A nanobody against a bacterial (2Fe-2S)-binding protein

The surface this nanobody covers is made mostly of loops, with a few residues from neighbouring strands, and mixes hydrophobic side chains with polar and charged ones. It belongs to a (2Fe-2S)-binding protein from Pseudomonadota. All structures and binding outcomes here are computed predictions, and none comes from an experiment.

The target sequence: MTKRTIVLMALAEVPVDRGRQCKVEGLDLALFRIGDAAYAIADSCPHQGASLANGKLQGALVSCPAHGLKFDVRTGCSSVSAELRTGNYPVRVIDGQIVLDIEEPQPQGVKEC

The starting binder: QLQLVESGGGLVQAGGSLRLSCTASGSADIMGWFRQGPGKEREFVAVIVISSGRTYYVDSVKGRFTISRDNAKNTLYLQMNSLKSEDTAVYYCAAFRLINPKWYLYWGKGTRVTVSS

The two are predicted to dock like this:
Amino acid sequence: MTKRTIVLMALAEVPVDRGRQCKVEGLDLALFRIGDAAYAIADSCPHQGASLANGKLQGALVSCPAHGLKFDVRTGCSSVSAELRTGNYPVRVIDGQIVLDIEEPQPQGVKEC
Amino acid sequence: QLQLVESGGGLVQAGGSLRLSCTASGSADIMGWFRQGPGKEREFVAVIVISSGRTYYVDSVKGRFTISRDNAKNTLYLQMNSLKSEDTAVYYCAAFRLINPKWYLYWGKGTRVTVSS
Repeated sequence: MTKRTIVLMALAEVPVDRGRQCKVEGLDLALFRIGDAAYAIADSCPHQGASLANGKLQGALVSCPAHGLKFDVRTGCSSVSAELRTGNYPVRVIDGQIVLDIEEPQPQGVKEC
Repeated sequence: QLQLVESGGGLVQAGGSLRLSCTASGSADIMGWFRQGPGKEREFVAVIVISSGRTYYVDSVKGRFTISRDNAKNTLYLQMNSLKSEDTAVYYCAAFRLINPKWYLYWGKGTRVTVSS
């Protein structure tokens, strides 16, 4: 079993009131920071073409700029239903850098919202 | 292309009731209702998960609004009881399709509900 760790960006590069887009290894990610923690979800609002990274972050909830749906950046779950969700990619902060571990068969398992 | 056609809007006195309908031209994984009041952003009202029948509501309508679906007619309903002036809005039918791994959102044209005091 082989895992790779990818450095995405410095935590300081991520705004406090919205996210930052990150494209890596064919993934389109929206990165968010809450305090000293970082979170990554798929940068995919149900409205095709809209970026969740450009949405306003209030607490843990980001609002899609196209239609105002809210997603919890820690889980990818929407505020409207457990079934309406975007992908969630666990990241870590190491020495001020946001890192992602990859090479799993899937980006995440099924999560209860 | 998924088409959604709403009906049932109108003028009603506070405390009254209306039932909105939405007929869909095809399948969806989640269907629901959003509304946009004067000078406000579009907001979530209610959704139903088609496969399970599970429903979710915004707190302000719980106990007053009921979302339901007639699978045979491919028609979504919103029963609105005990209407208040703050319920005045254009109500939009919404459908969410999961085409793995992405969700796609479709809107109807909307139907106007006016609640007078």

Residues are numbered sequentially along each chain, not by an antibody scheme. Each round makes substitutions in the parent sequence, meaning the best binder so far.

In round 1, what follows from changing Val49 to Leu, Arg54 to Asn and Tyr56 to Phe?

Result: The predicted effect is negative. In the parent, all three residues reach target Glu83: Val49 by packing, Arg54 faintly and Tyr56 through a hydrogen bond. Phe lacks the tyrosine hydroxyl, which may matter, but the variant cannot be placed reliably on the target, so its contacts are unknown.

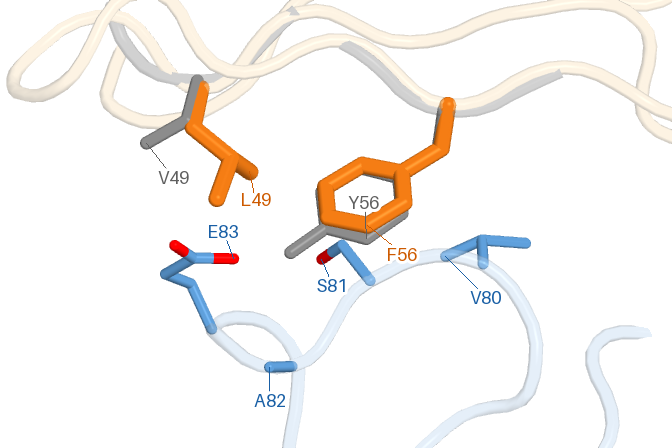
Tyr56 to Phe and Val49 to Leu are overlaid on the parent's pose near target Val80 through Glu83, with old side chains gray, new ones orange and target residues blue. The close-ups each come from a single predicted structure, whose polar contacts are dashed; some don't hold up in repeat predictions, and the text doesn't count them.

How does round 2 fare with Phe96 to Tyr, Trp103 to Tyr and Tyr104 to Thr?

Result: It has a negative predicted effect. Binder Phe96 and Trp103 both rest against target Leu84, while Tyr104 meets target Gln48. Hydroxyls may be unwelcome beside that leucine, though no dependable model of the new complex shows this.

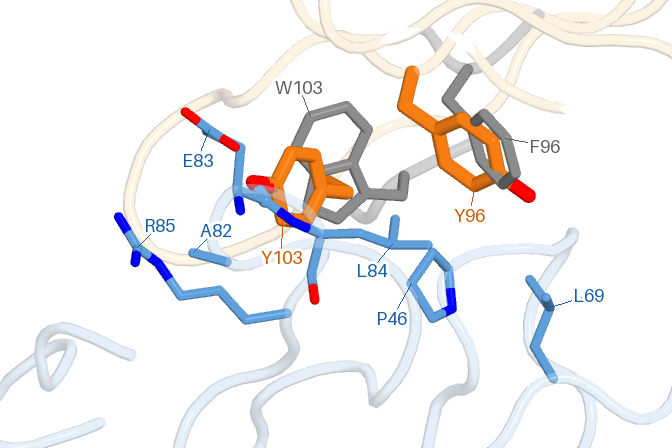
Trp103 to Tyr and Phe96 to Tyr appear with target Pro46, Leu69 and Leu84.

What about Arg54 to Gln, Tyr56 to Phe and Phe96 to Asn in round 3?

Result: The prediction is negative, and the binding geometry is uncertain. The binder again gives up the hydroxyl at position 56, and a small polar amide replaces the ring lying against target Leu69 and Leu84. Either loss could contribute.

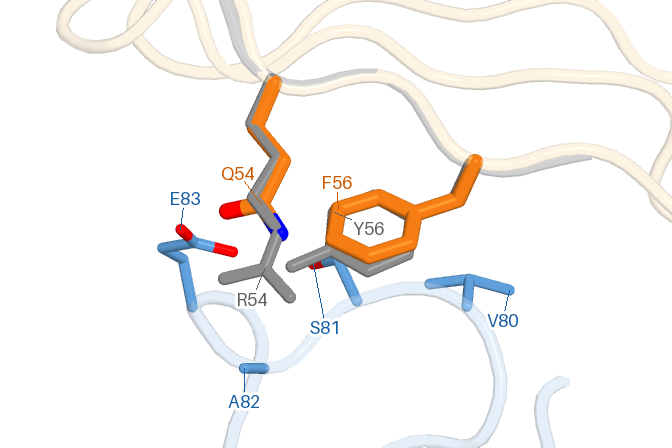
Tyr56 to Phe and Arg54 to Gln are laid onto the parent's pose beside target Val80 through Glu83.

Round 4 changes Val47 to Leu, Val49 to Ile and Leu105 to Gly. Which way does it go?

Result: The predicted effect is negative, so the starting binder remains the parent sequence. Its Leu105 lies against target Pro46 and His67, and glycine has no side chain to do so. With no trustworthy placement, that loss cannot be separated from enlarging the two valines.

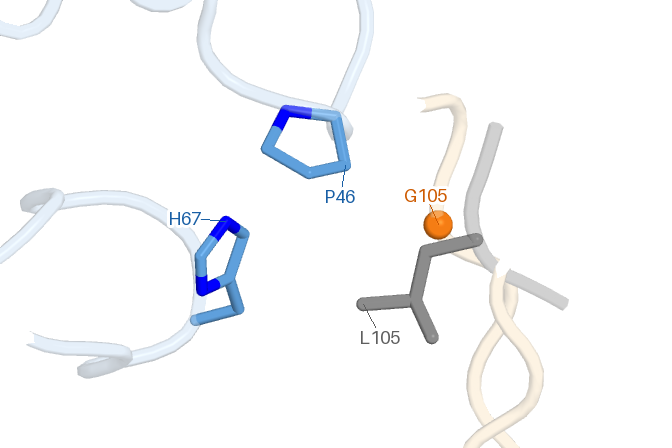
Leu105 to Gly is shown with target Pro46 and His67.

What do Tyr56 to Ile, Lys102 to Arg and Trp103 to Ile do in round 5?

Result: Their predicted effect is positive, and this becomes the parent sequence. The binder shifts on the target. Where Lys102 only grazes target Ser44, Arg102 forms a salt bridge with target Asp28 and a hydrogen bond to the backbone of Asp43. The old Trp103 contacts target Pro46, Leu84 and Arg85. The smaller Ile103 nestles among target Phe71, Leu84, Arg85 and Thr86, while its backbone hydrogen-bonds to Ser44 and Cys45.

Binder Pro101 also gains backbone hydrogen bonds to target Thr86 and Gly87. A closer-fitting loop plausibly outweighs losing position 56's bond to target Glu83 and Tyr104's contact with target Gln48, although no single substitution can take the credit.

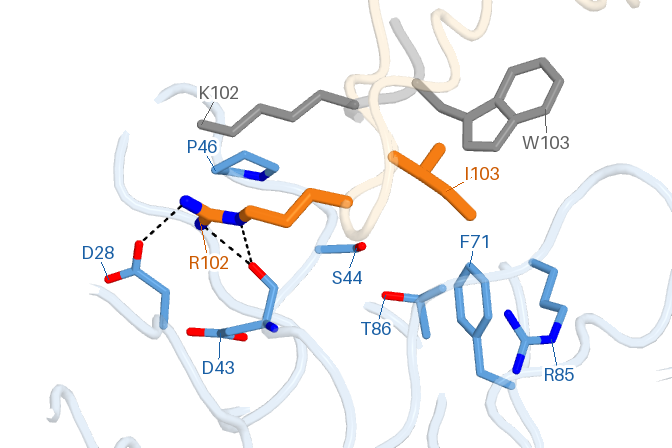
Trp103 to Ile and Lys102 to Arg appear among target Asp28, Asp43, Ser44, Phe71 and Thr86.

In round 6, what comes of Arg102 to Lys, Ile103 to Trp and Leu105 to Met?

Result: A strongly negative effect is predicted, with no reliable arrangement of the complex. Lysine keeps the charge but may not span target Asp28 and Asp43 as arginine's broad guanidinium does, and tryptophan may crowd the site beside target Phe71. Methionine's own effect is hidden.

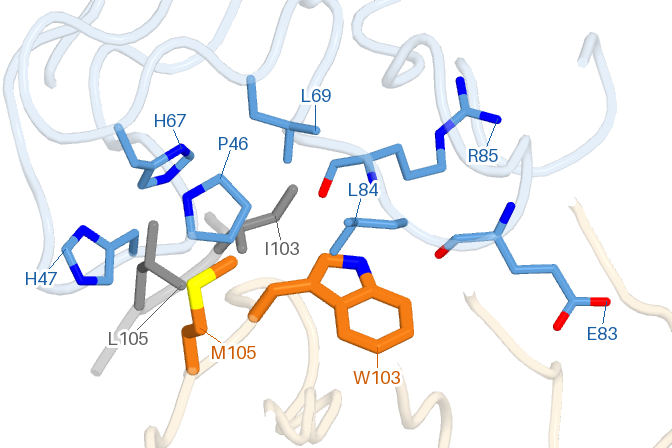
Ile103 to Trp and Leu105 to Met are drawn with target Pro46, His67, Leu69 and Leu84.

Round 7 changes Ile56, Arg102 and Ile103 each to Leu. What happens?

Result: The predicted effect is negative. The new contacts are unresolved, but leucine cannot form the salt bridge to target Asp28. At binder position 103 it keeps isoleucine's size while branching differently, which may also disturb the fit.

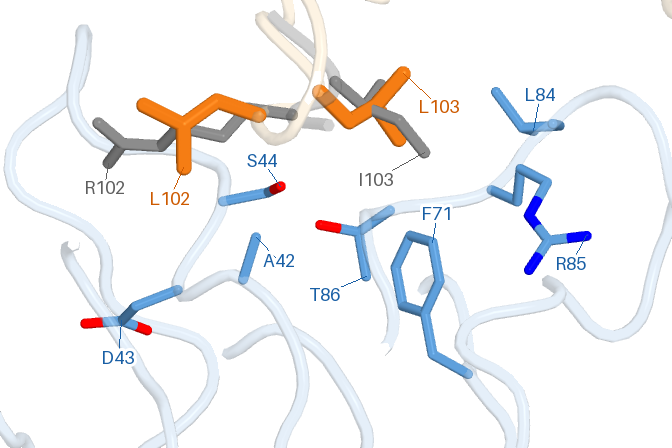
Ile103 to Leu and Arg102 to Leu appear near target Asp43, Ser44, Phe71 and Leu84.

What does Asn100 to Ser do alone in round 8?

Result: The predicted effect is about neutral, and the parent stays. Asparagine only brushes target Pro107 and serine makes no lasting contact, so little seems to be at stake.

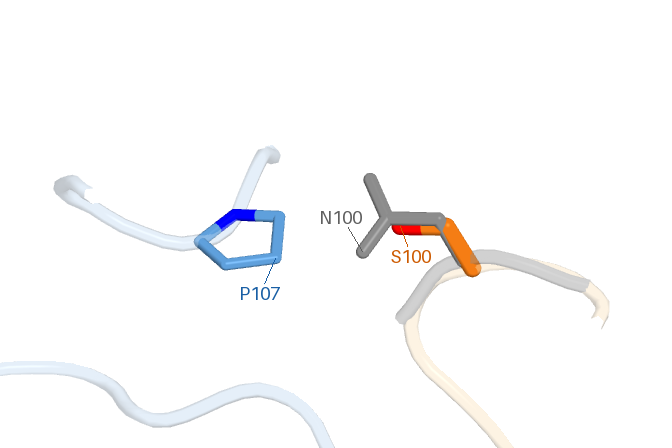
Asn100 to Ser is shown beside target Pro107.

How do Asp29 to Asn, Asn100 to Ser and Leu105 to Met fare in round 9?

Result: The predicted effect is strongly positive, and all three enter the parent sequence. Leu105 touches target His67, whereas Met105 reaches target Cys45, Cys64 and Leu69. Its flexible, unbranched thioether plausibly suits this sulfur-rich, nonpolar patch. Binder Asn29 and Ser100 make no persistent contacts, so methionine is the likeliest explanation, but it is not tested alone.

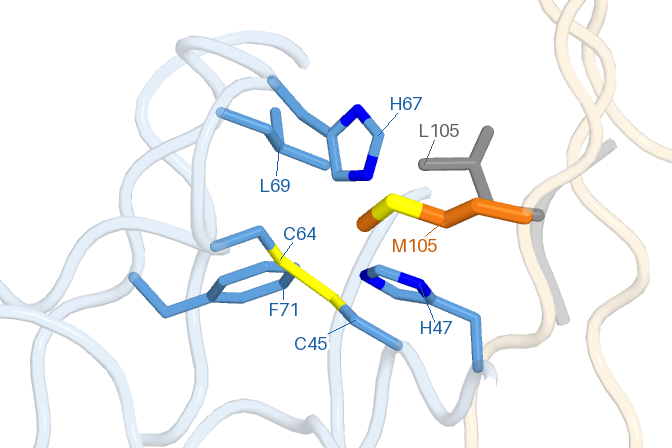
Leu105 to Met appears with target Cys45, Cys64, His67 and Leu69.

What follows from Val49 to Tyr in round 10?

Result: This single substitution is strongly negative in the prediction. Valine sits against target Glu83, while tyrosine hydrogen-bonds to the backbone of target Gly26 and Asp28 with the binder positioned differently. The large ring probably does not fit the earlier arrangement, and new hydrogen bonds need not mean a better interface.

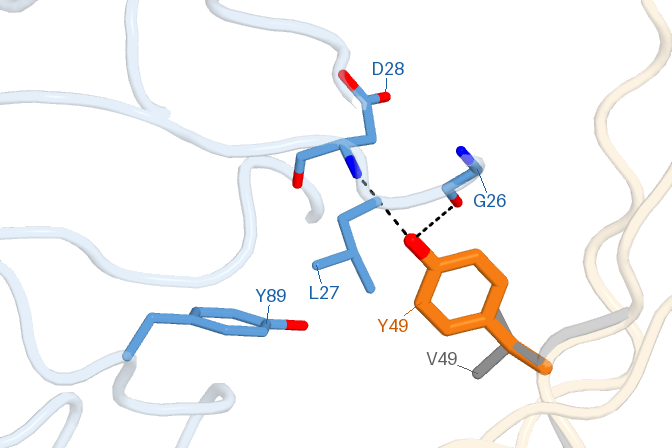
Val49 to Tyr is shown near target Gly26, Asp28 and Tyr89, with the old binder laid onto the new pose.

Round 11 brings Arg102 to Lys, Ile103 to Phe and Tyr104 to Arg. What is the effect?

Result: It is predicted to be strongly negative, and no clear binding mode emerges. The changes replace the arginine paired with target Asp28, put a ring where isoleucine fits beside target Phe71, and remove the tyrosine against target Pro46. Any of these could contribute.

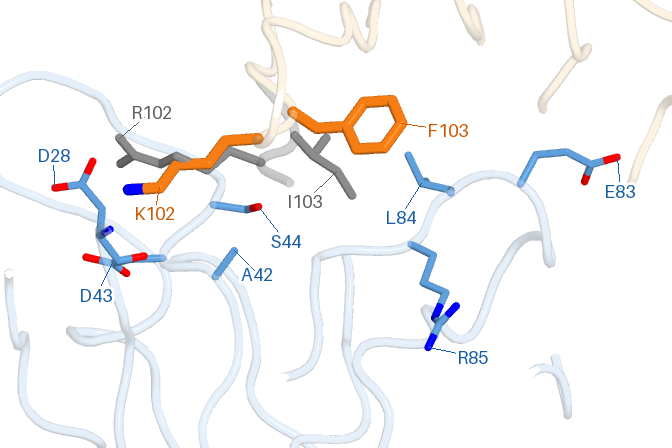
Ile103 to Phe and Arg102 to Lys are overlaid on the parent's pose near target Asp28, Asp43 and Leu84.

And Pro101 to Gly, Arg102 to Lys and Met105 to Leu in round 12?

Result: Together they have a strongly negative predicted effect. In the parent, proline contacts target Ala42 and Tyr89, arginine holds target Asp28, and methionine meets the two target cysteines. The variant's position is too uncertain to show which change matters.

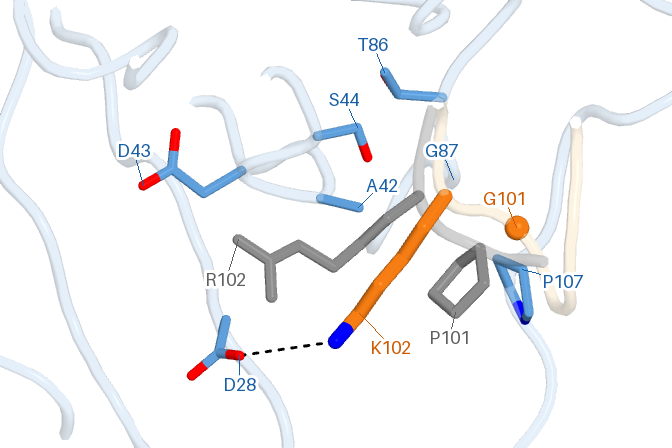
Pro101 to Gly and Arg102 to Lys appear with target Asp28, Ala42, Thr86 and Gly87.

What does Pro101 to Gly do by itself in round 13?

Result: The predicted effect is positive, and glycine joins the parent sequence. It keeps the backbone hydrogen bonds to target Thr86 and Gly87 but loses proline's packing against Ala42 and Tyr89. Binder Arg42 and Phe96 also lose packing against target His67 and Leu69, respectively. These contacts do not explain the gain, though a freer backbone might. The result points to Lys102, Leu105 or both as the trouble in round 12.

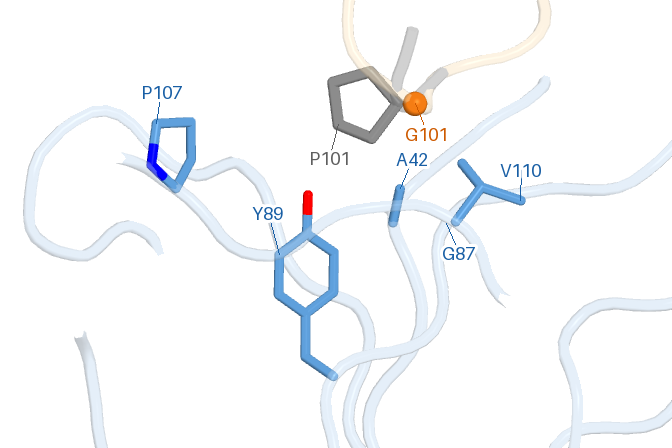
Pro101 to Gly is drawn with target Ala42, Gly87 and Tyr89.

In round 14, what comes of Ile56 to Tyr, Ile103 to Trp and Met105 to Leu?

Result: The prediction is strongly negative. Larger rings replace the isoleucines beside target Ser81 and Phe71, and leucine may lack methionine's reach toward target Cys45 and Cys64. Without a credible model of the complex, poor fit remains an inference.

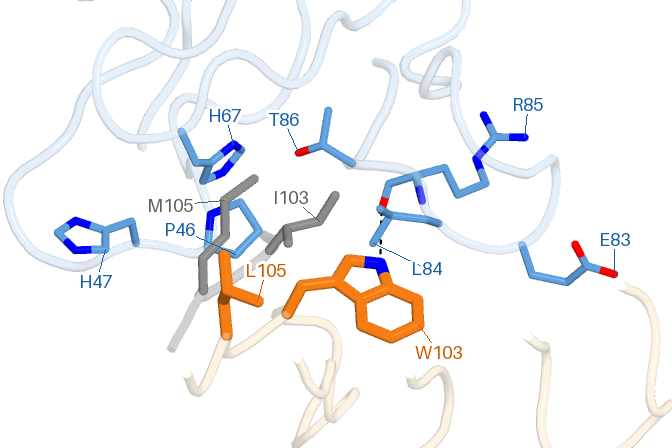
Ile103 to Trp and Met105 to Leu appear near target Pro46, His67 and Leu84.

How does round 15 turn out, with Ile56 to Tyr, Arg102 to Lys and Met105 to Leu?

Result: Its predicted effect is strongly negative, and its contacts cannot be assigned. Keeping binder Ile103 is apparently not enough when the partners of target Ser81, Asp28 and the cysteine patch all change.

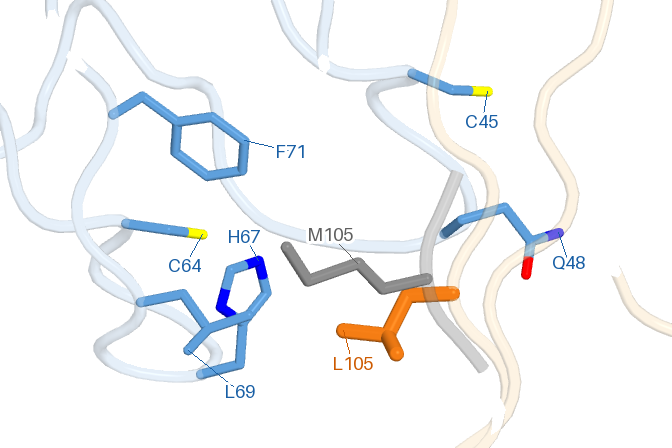
Met105 to Leu is shown with target Cys45, Cys64, Leu69 and Phe71.

What about Ile56 to Tyr, Gly101 to Pro and Ile103 to Trp in round 16?

Result: A strongly negative effect is predicted, even with binder Arg102 and Met105 retained. No placement is dependable. Proline bonds to target Thr86 and Gly87 in earlier parents, so suspicion falls more on the large rings, especially tryptophan at the site beside target Phe71 and Leu84.

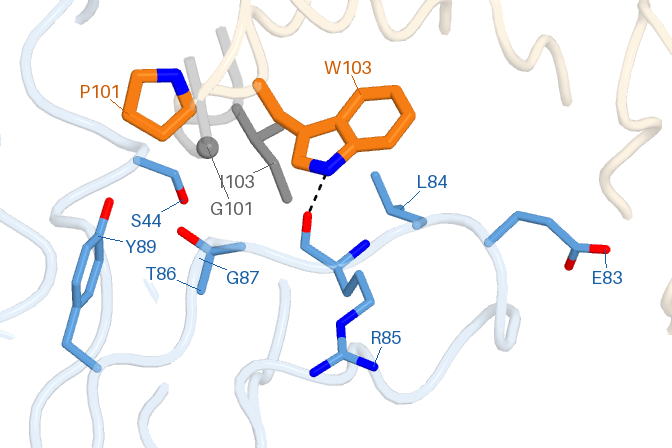
Ile103 to Trp and Gly101 to Pro appear with target Ser44, Leu84, Thr86 and Gly87.

The best design overall comes from round 13. It is predicted to be far better than the start, with a confidently modelled interface, and its substituted residues are Asn29, Ile56, Ser100, Gly101, Arg102, Ile103 and Met105.

Its sequence: QLQLVESGGGLVQAGGSLRLSCTASGSANIMGWFRQGPGKEREFVAVIVISSGRTIYVDSVKGRFTISRDNAKNTLYLQMNSLKSEDTAVYYCAAFRLISGRIYMYWGKGTRVTVSS

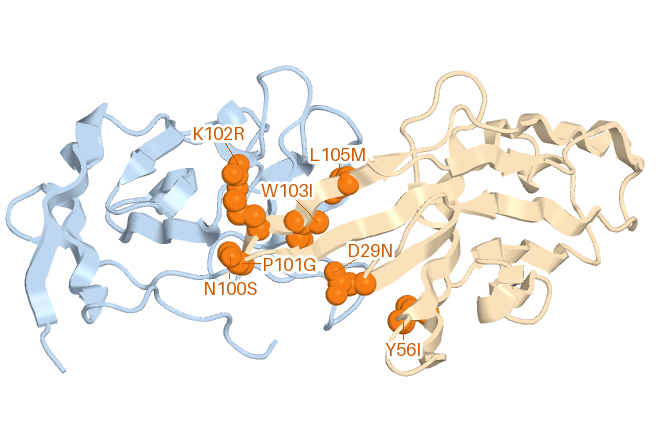
The whole final complex shows the target in pale blue and the binder in pale orange, with side chains that differ from the start as orange spheres.

What, then, does this target want from a binder? The predictions favor an interface carried by binder positions 101 to 105. They favor glycine at 101, with its backbone bonded to target Thr86 and Gly87, and arginine at 102 to pair with target Asp28. At 103 they favor a compact hydrophobic isoleucine against target Phe71 and Leu84, and at 105 a flexible methionine against target Cys45, Cys64 and Leu69. Of these, only glycine is tested alone. Around this loop, binder Phe34, Phe44 and Phe96 cover target Leu69, Val80 and Leu84, binder Arg54 pairs with target Glu83, and binder Trp107 meets target His67.

The predictions disfavor replacing the binder's small Val49 with tyrosine. They also disfavor combinations that put lysine or leucine at 102, an aromatic ring at 103, or leucine back at 105, however conservative some of those substitutions look.